Engineer: The target is an isochorismatase-like domain-containing protein from Bacillota: MGRTLLLVIDKQRDFEDDAGALTSGAAAQATTPFVVRAMERALAAGHLVGCTLDTHQEGTPEFEVWGRAEFEQFGPHCVKYSWGWQLVDGVQQVVDRQRREGRPVILIEKPTFDAFHGRIVDGPAGDIGLTLDAYVLRHGITRLELVGLVTPICVNHTAQAARRRGLEVAVYEAGVASFSPESHRQGLEEMRAAGCEIVPA

The starting binder is a nanobody, numbered sequentially rather than by an antibody scheme: QVQLAETGGGLVQPGGARTLSCAASESIFGMLATGWYRQAPGKPRELVAEINIFGFLKYGDSLKGRFTISRDNAANTVNLQMNNLAPEDTALYYCNAIIFLRSGGAKYWGQGTQVTVSS

The predicted pose of the binder on its target:
């Protein structure tokens, strides 16, 4: 009997807030009520829940390998501990509540578009330090459900990586957004072609 | 291993136009950046145009306005429209892609396609 992980991809101020460095603006903002409800439904159903944080910090090996190339291509964003790196308020409120209730969700810092390159930095004590691969194995996860930002990039790359690992993947169309309708549609098409279920709004 | 294949080169008259196309073995939509460079004999390779995963465009100095880069997602190609060609545009034109592998960023190059503008 396999378990499900709902993964909230990069719901961070830089990707959503009007002042964010790489914002998708109103389209991203519109997904937040659905994302919060999806987190609540997953928790109520006994599913695992995690949030990824695109994370860049000059002076780290990960920045020199991947982050500098991103900054050169589209500018600084999601700099660790900056305003723009933080989860958007609605998502942060769920994370904080779960911590207060002694049932923390996991937080994954990732240096690239692919969540499988990330490591758990917060959550249940026994899970901290695990890669997402190790977490999936430890908890018997066979299915990912994806929401977050942005459809064709971090959501799509993570979905592709999950499919290559043989995981079932569902993407909630109402819970993902991009910087343009065309890029959003293209991202959904690529995930569907990879065998992901696209759950309509 | 990404493969890049350029087409569209050849001989062209001054003032003429030409479209170069670069076909990729993997989805160009997911690449960090794709674009075109050129190298004339005895000169260093230089950026012509580049489009990144967010759709941001970058052009070599003095080429914006004459040259336009675009992606065709259905054909999986990166195209370079070149207008008002002059003898100084004669060069070997290379397609370039930058992708993230688990081991880090990797750059891939095509074999190049020759554009020759008659003098």
């Amino acid at each position: 009997m396999g378990r499900t992980l709902l993964l909230v991809i990069d719901k961070q101020r830089d990707f959503e807030d009007d002042a964010g460095a790489l914002t998708s603006g109103a389209a991203a903002q519109a997904t937040t009520p659905f994302v919060v409800r999806a987190m609540e439904r997953a928790l109520a159903a006994g599913h695992l829940v995690g949030c990824t944080l695109d994370t860049h910090q000059e002076g780290t090996p990960e920045f020199e390998v991947w982050g500098r190339a991103e900054f050169e291509q589209f500018g600084p964003h999601c700099v660790k501990y900056s305003w723009g790196w933080q989860l958007v308020d609605g998502v942060q409120q769920v994370v904080d509540r779960q911590r207060r209730e002694g049932r923390p969700v996991i937080l994954i810092e990732k240096p690239t578009f692919d969540a499988f390159h990330g490591r758990i930095v917060d959550g249940p004590a026994g899970d901290i330090g695990l890669t997402l691969d190790a977490y999936v194995l430890r908890h018997g996860i066979t299915r990912l459900e994806l929401v977050g930002l942005v459809t064709p990039i971090c959501v799509n790359h993570t979905a592709q990586a999950a499919r290559r690992r043989g995981l079932e993947v569902a993407v909630y169309e109402a819970g993902v957004a991009s910087f343009s309708p065309e890029s959003h549609r293209q991202g959904l098409e690529e995930m569907r072609a990879a065998g992901c279920e696209i759950v309509p709004a | 291993q990404v493969q890049l294949a350029e087409t569209g080169g050849g001989l062209v008259q001054p003032g003429g136009a030409r479209t170069l196309s670069c076909a990729a073995s993997e989805s160009i939509f997911g690449m960090l950046a794709t674009g075109w460079y050129r190298q004339a004999p005895g000169k260093p390779r230089e950026l012509v145009a580049e489009i990144n995963i967010f759709g941001f465009l970058k052009y070599g100095d003095s080429l914006k306005g004459r040259f336009t880069i675009s992606r065709d997602n259905a054909a999986n190609t990166v195209n370079l429209q070149m207008n008002n060609l002059a003898p100084e545009d004669t060069a070997l034109y290379y397609c370039n892609a930058i992708i993230f592998l688990r081991s880090g960023g990797a750059k891939y190059w095509g074999q190049g396609t020759q554009v020759t503008v008659s003098s």

How does it sit?

Analyst: All structures and binding effects here come from computation, not experiment. In CDR1, S27 and the G30 backbone hydrogen-bond to target E190 and H157, while F29 lies against P152, S183, Q186 and E190, and L32 against A69, Q73, F74 and F113. Binder E50 and N52 hydrogen-bond to target Q73, and I53, F54 and F56 cover a hydrophobic patch of L22, F74, F113, I153 and F179. In CDR3, F100 rests on target W66, A69, E70 and F113, the L101 backbone bonds to W66, and R102 sits near target R165.

Engineer: What does R102G+G104E do in CDR3?

Analyst: Predicted affinity falls sharply. Removing the arginine ends a like-charge encounter with target R165, and G102 makes a backbone hydrogen bond to W66. But binder L101 loses its own bond to W66, F100 leaves A69, and E104 only grazes V65. Two neighbouring changes may reshape the loop at a cost that outweighs the charge relief.

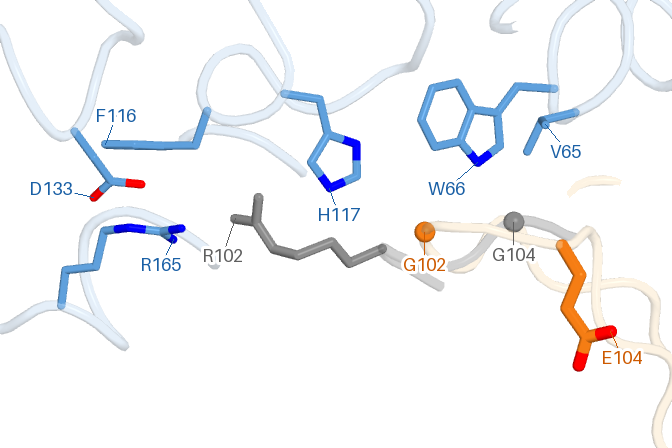
R102G+G104E near target V65, W66 and R165, with old side chains gray, new ones orange and target residues blue. Dashes in these pictures mark polar contacts in a single prediction; the text goes by what most predictions agree on, which may be fewer bonds.

Engineer: And L101Y+G105L, in the same loop?

Analyst: Computed binding goes up, and this candidate becomes the current lead. Y101 keeps the backbone bond to target W66, and L105 only brushes V65, W66 and A69. The gains are next door: binder F100 reaches T112, and R102 bonds to the F116 backbone and lies against H117. The pair may seat CDR3 better, though neither substitution can be credited alone.

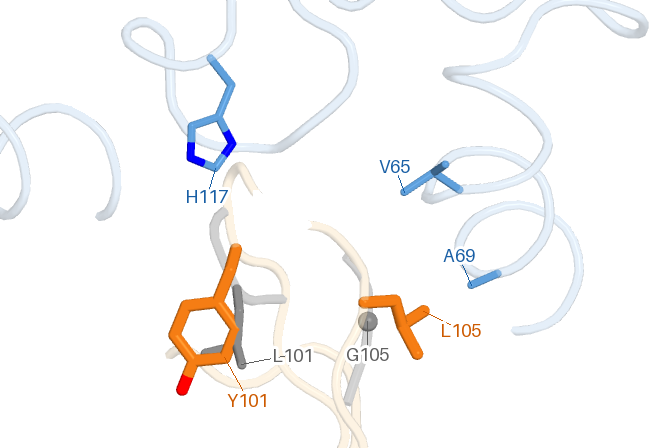
L101Y+G105L beside target V65, A69 and H117.

Engineer: What about F29Y+G104E, spanning CDR1 and CDR3?

Analyst: It scores far below the current lead. Y29 trades target E190 for S183, while E104 finds no real partner. Binder E50 and N52 each lose a hydrogen bond to Q73, and R102 approaches the like-charged R164, suggesting a disturbance well beyond the substituted sites.

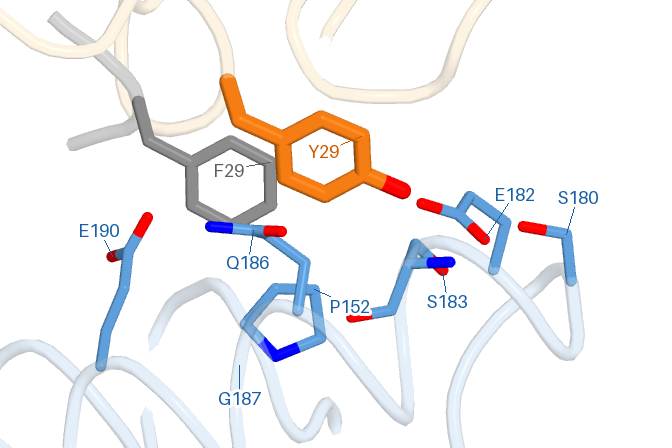
F29Y among target S183, Q186 and E190.

Engineer: How does I53V+F100Y fare?

Analyst: It is expected to be a weaker binder. In CDR2, the smaller V53 still meets target F74, F113 and I153. In CDR3, Y100 gains a hydrogen bond to E70 but leaves A69. Binder R102 loses F116, H117 and a salt bridge to D133, which may cost more than the new bond returns.

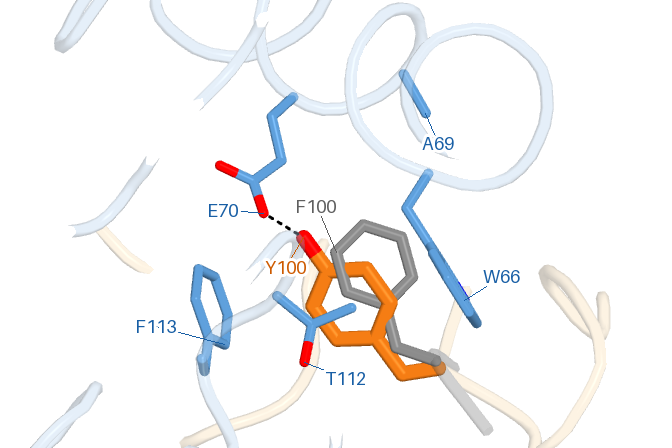
F100Y with target W66, A69, E70 and F113.

Engineer: What happens with F29S+F54Y, in CDR1 and CDR2?

Analyst: Predicted affinity rises, so both substitutions join L101Y+G105L in the current lead. S29 replaces ring packing on target Q186 and E190 with a hydrogen bond to E190, while binder S27 gives up its bond there. Y54 keeps the phenylalanine's partners, L22, F74, I153 and F179. A small hydroxyl plausibly suits the acidic E190 better than a ring does, but the pair's effects are not separated.

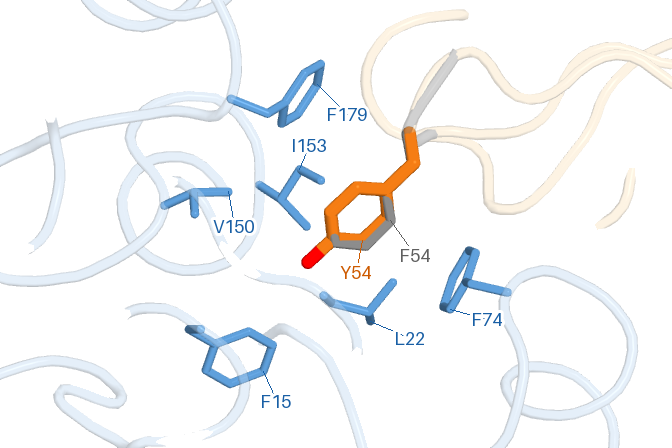
F54Y amid target L22, F74, I153 and F179.

Engineer: Suppose the phenylalanine returns, in S29F+G104E?

Analyst: Computed binding goes down. F29 spreads over target P152, S183, Q186 and E190, and binder S27 resumes bonding to E190. E104 merely skims V65 and W66, as the glycine does, while R102 loses F116 and H117. The extra CDR1 packing apparently fails to offset the CDR3 losses.

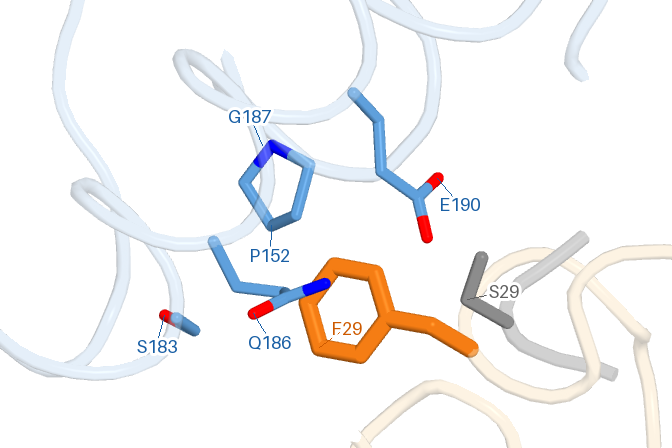
S29F against target P152, S183, Q186 and E190.

Engineer: What of N52F+Y54F, both in CDR2?

Analyst: The pair is predicted to be very harmful, and no reliable pose emerges. In the current lead, N52 hydrogen-bonds to both the backbone and side chain of target Q73, which phenylalanine's ring cannot do. Since the starting design docks with F54, N52F is the likelier cause.

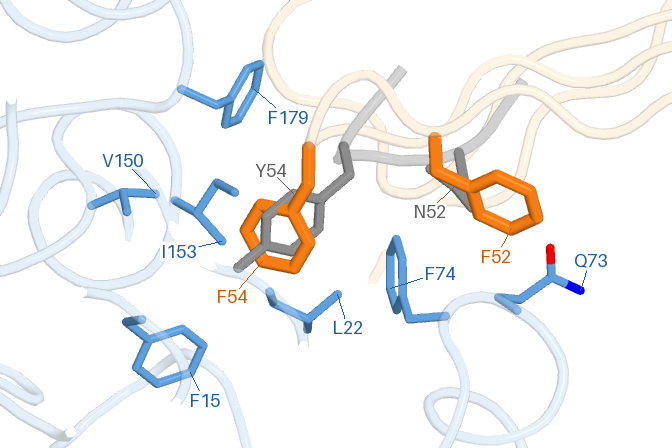
N52F+Y54F near target L22, Q73, F74 and I153.

Engineer: Where does F100V+G104E land?

Analyst: Far below the current lead. In CDR3, V100 keeps target W66 and F113 and reaches H157, but drops A69, E70 and T112; E104 hardly touches W66. The binder shifts, breaking the CDR1 bonds from S29 to E190 and G30 to H157, and bringing R102 near R164. Either substitution could drive that movement.

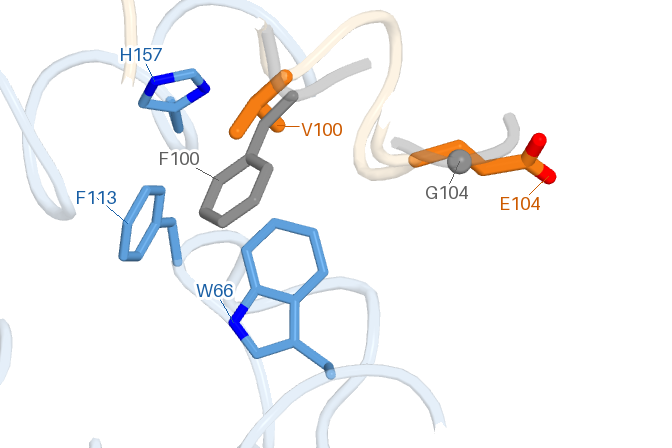
F100V+G104E near target W66, F113 and H157, with the old binder laid onto the new pose.

Engineer: How about L32R+F56Y, in CDR1 and CDR2?

Analyst: Predicted affinity drops steeply, with no trustworthy placement of the binder. In the current lead, L32 nestles against target A69, Q73, F74 and F113, and F56 lies on F74. Burying arginine's charge in that largely nonpolar spot is a plausible problem, although Y56 may contribute.

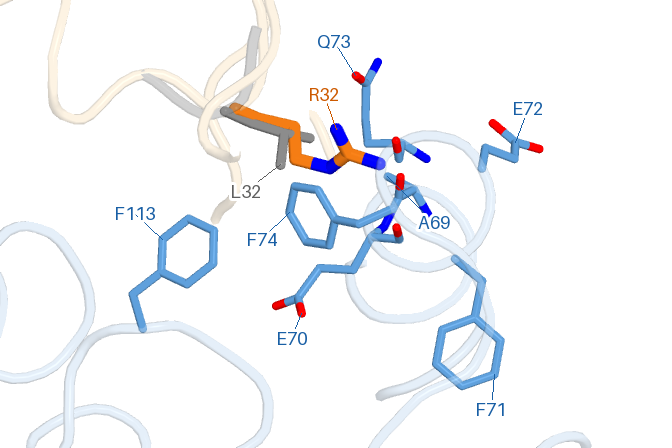
L32R near target A69, Q73, F74 and F113, with the variant laid onto the earlier design's pose.

Engineer: And Y54F+I99T?

Analyst: This candidate scores below the current lead. F54 touches the same target residues as tyrosine, and CDR3 position 99 makes no lasting contact either way. Binder N52 slips off F74 and F100 off A69, while the G104 backbone gains a bond to W66. The contacts do not clearly explain the decline.

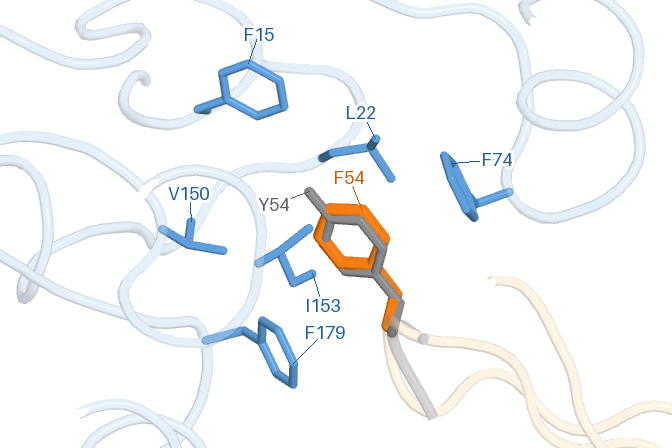
Y54F beside target L22, F74, I153 and F179.

Engineer: What do two CDR2 leucines, I53L+F56L, do?

Analyst: They are expected to make a much weaker binder. L53 retains target F74, F113 and I153, but L56 loses the ring's contact with F74 and only brushes Q73. The bond from binder G30 to H157 also goes. Aromatic packing at 56 may help hold the pose, though the reshaped side chain at 53 could matter too.

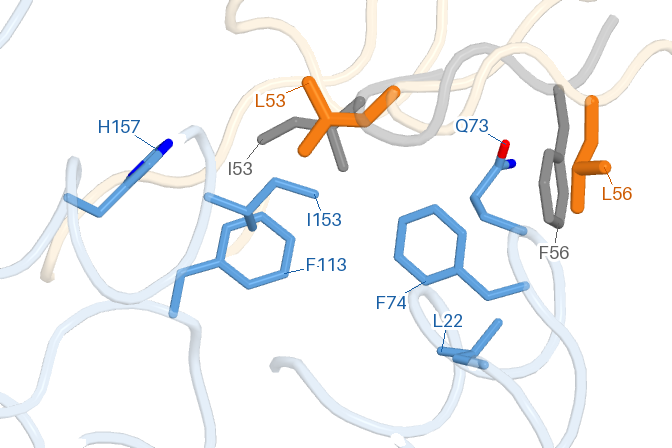
I53L+F56L near target Q73, F74, F113 and I153.

Engineer: What is the outcome for L32A+F100M?

Analyst: Computed binding goes down heavily, and the pose becomes uncertain. In the current lead, L32 from CDR1 and F100 from CDR3 both press on target A69 and F113. Shortening one to alanine while making the other flexible probably weakens that shared hydrophobic cluster.

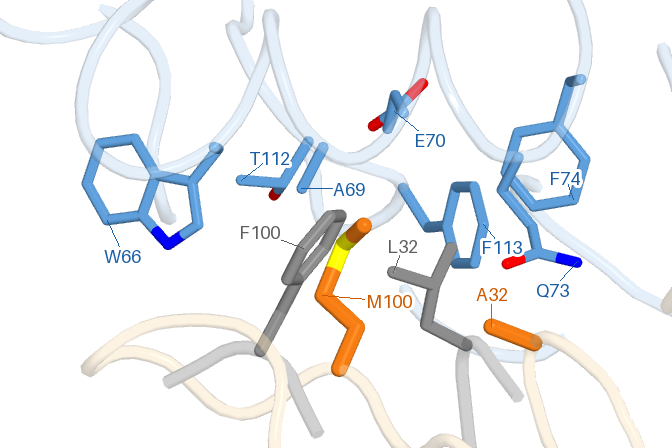
L32A+F100M around target A69, F74 and F113.

Engineer: And F100N+Y101D, at the CDR3 contact surface?

Analyst: Predicted affinity falls a long way. N100 hydrogen-bonds to target W66 and rests against it, but abandons A69, E70, T112 and F113. D101 loses the backbone bond to W66, and binder R102 its bond to F116. Small polar residues seem poorly matched to this aromatic surface.

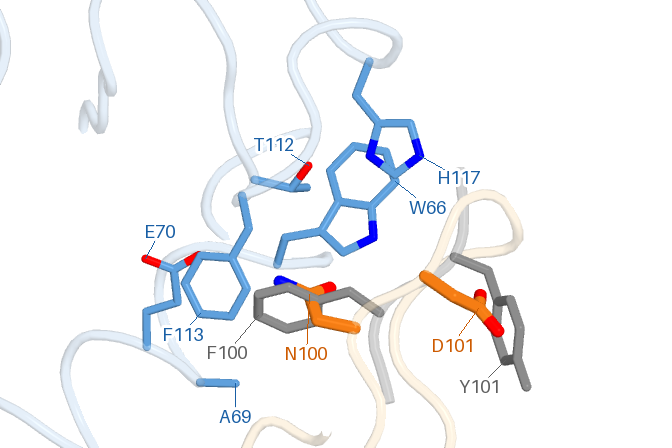
F100N+Y101D near target W66, F113 and H117.

Engineer: How does Y54I+F100Y compare?

Analyst: It scores well below the current lead, a large drop. In CDR2, I54 keeps target F74, I153 and F179 but no longer reaches L22. Y100 again bonds to E70, this time losing both A69 and F113. Thinner hydrophobic coverage in two loops is a reasonable explanation.

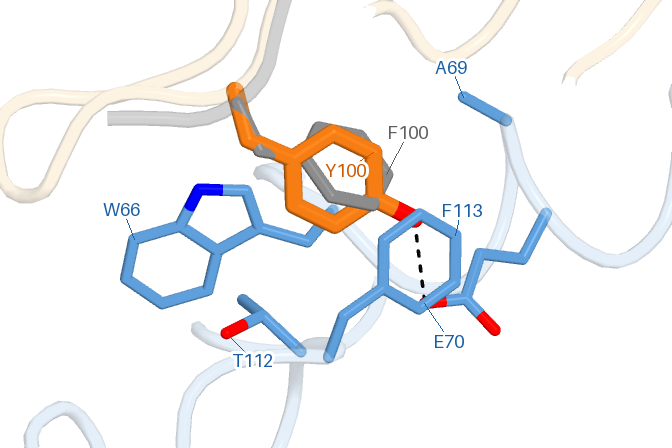
F100Y alongside target W66, E70, T112 and F113.

Engineer: What about F56I+F100Y?

Analyst: That combination is predicted to be strongly harmful. I56 only grazes target Q73 and F74, echoing the lost packing with leucine. Y100 bonds to E70 and leaves A69, while binder R102 lets go of F116 and H117. The E70 bond rescues none of the candidates carrying it, although F100Y never appears alone.

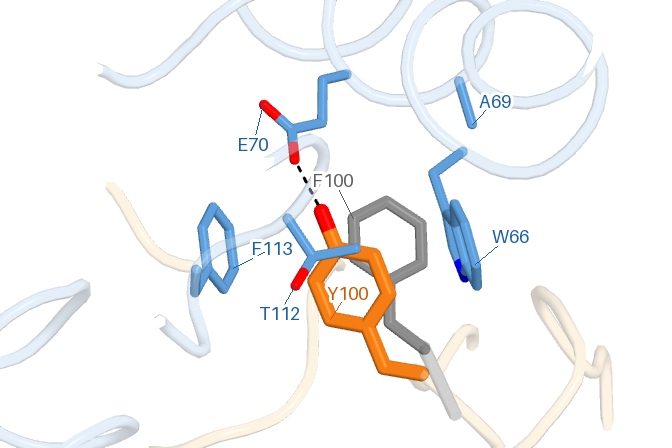
F100Y facing target W66, A69 and E70.

Engineer: What does G30L+L32K do to CDR1?

Analyst: Computed binding goes down sharply, with no dependable pose to inspect. In the current lead, G30 lies close enough to target H157 for a backbone hydrogen bond, so leucine may crowd it. K32, like arginine there, would bring charge to the nonpolar site by F74 and F113.

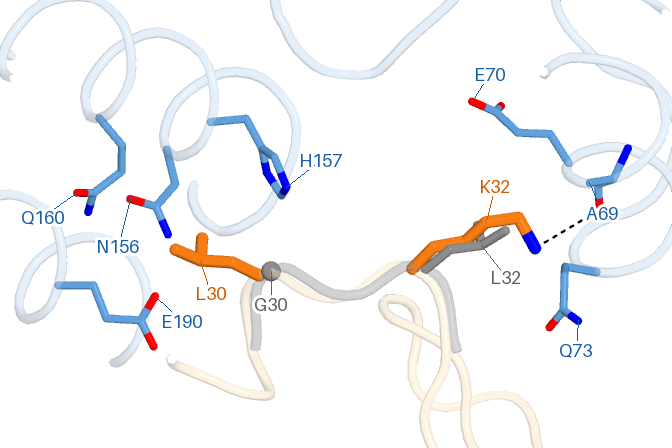
G30L+L32K near target A69, Q73 and H157.

Engineer: And S29R+L32F, also in CDR1?

Analyst: It is expected to be a far weaker binder. R29 forms a salt bridge with target E190 and bonds to the P152 backbone, and F32 adds E70 to leucine's partners. Yet binder F100 loses F113, and framework N73 loses Q186. The bulkier pair may displace its neighbours, so attractive local contacts need not improve the whole interface.

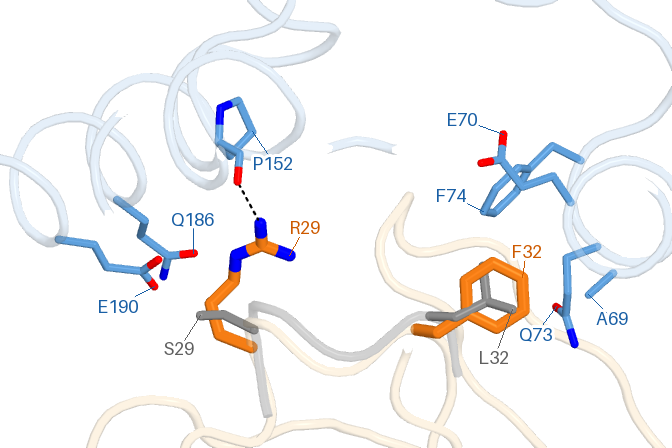
S29R+L32F with target A69, F74, P152 and E190.

Engineer: What comes of G30S+F100V?

Analyst: The pair is predicted to be harmless, scoring about level, and the current lead stays. S30 keeps the backbone bond to target H157 and adds packing there. V100 holds only T112 and F113, and binder L32 leaves A69. Serine may compensate for the lost contacts, or valine may cost little. Either way, a ring at 100 is not indispensable, which casts more suspicion on G104E in F100V+G104E.

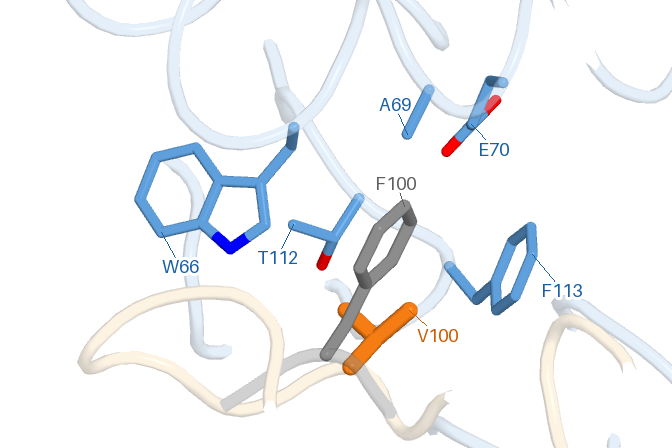
F100V near target W66, T112 and F113.

Engineer: Which design is best overall?

Analyst: The one carrying F29S+F54Y+L101Y+G105L, which scores far above the start and has a confidently predicted interface: QVQLAETGGGLVQPGGARTLSCAASESISGMLATGWYRQAPGKPRELVAEINIYGFLKYGDSLKGRFTISRDNAANTVNLQMNNLAPEDTALYYCNAIIFYRSGLAKYWGQGTQVTVSS

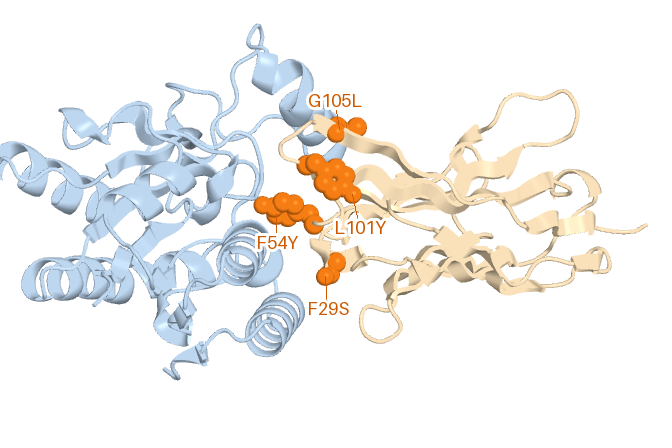
The whole final complex, with the target pale blue, the binder pale orange and side chains that differ from the start as orange spheres.

Engineer: What does this target want from a binder?

Analyst: The predictions favor a hydrophobic centre with polar anchors around it, though paired substitutions leave individual preferences as inferences. Binder L32 and I53 fit against target F74 and F113. Aromatic residues suit 54 and 56, with Y54 spanning L22, F74, I153 and F179, and F56 resting on F74. Position 100 favors a nonpolar side chain by T112 and F113: phenylalanine, or valine when accompanied by S30.

For the anchors, the predictions favor serine at 29 for target E190, glycine or serine at 30 for the backbone bond to H157, and E50 and N52 for Q73. In CDR3, they favor Y101 together with L105, with the Y101 backbone bonding to W66 and R102 engaging F116, H117 and D133 despite the nearby R165.

They argue against charge or a large size change at 32, bulk at 30 or 52, aliphatic replacements at 54 or 56, and asparagine or tyrosine at 100. Every candidate with glutamate at 104 also scores lower. A new hydrogen bond or salt bridge is best avoided when it comes at the expense of the surrounding packing and anchors.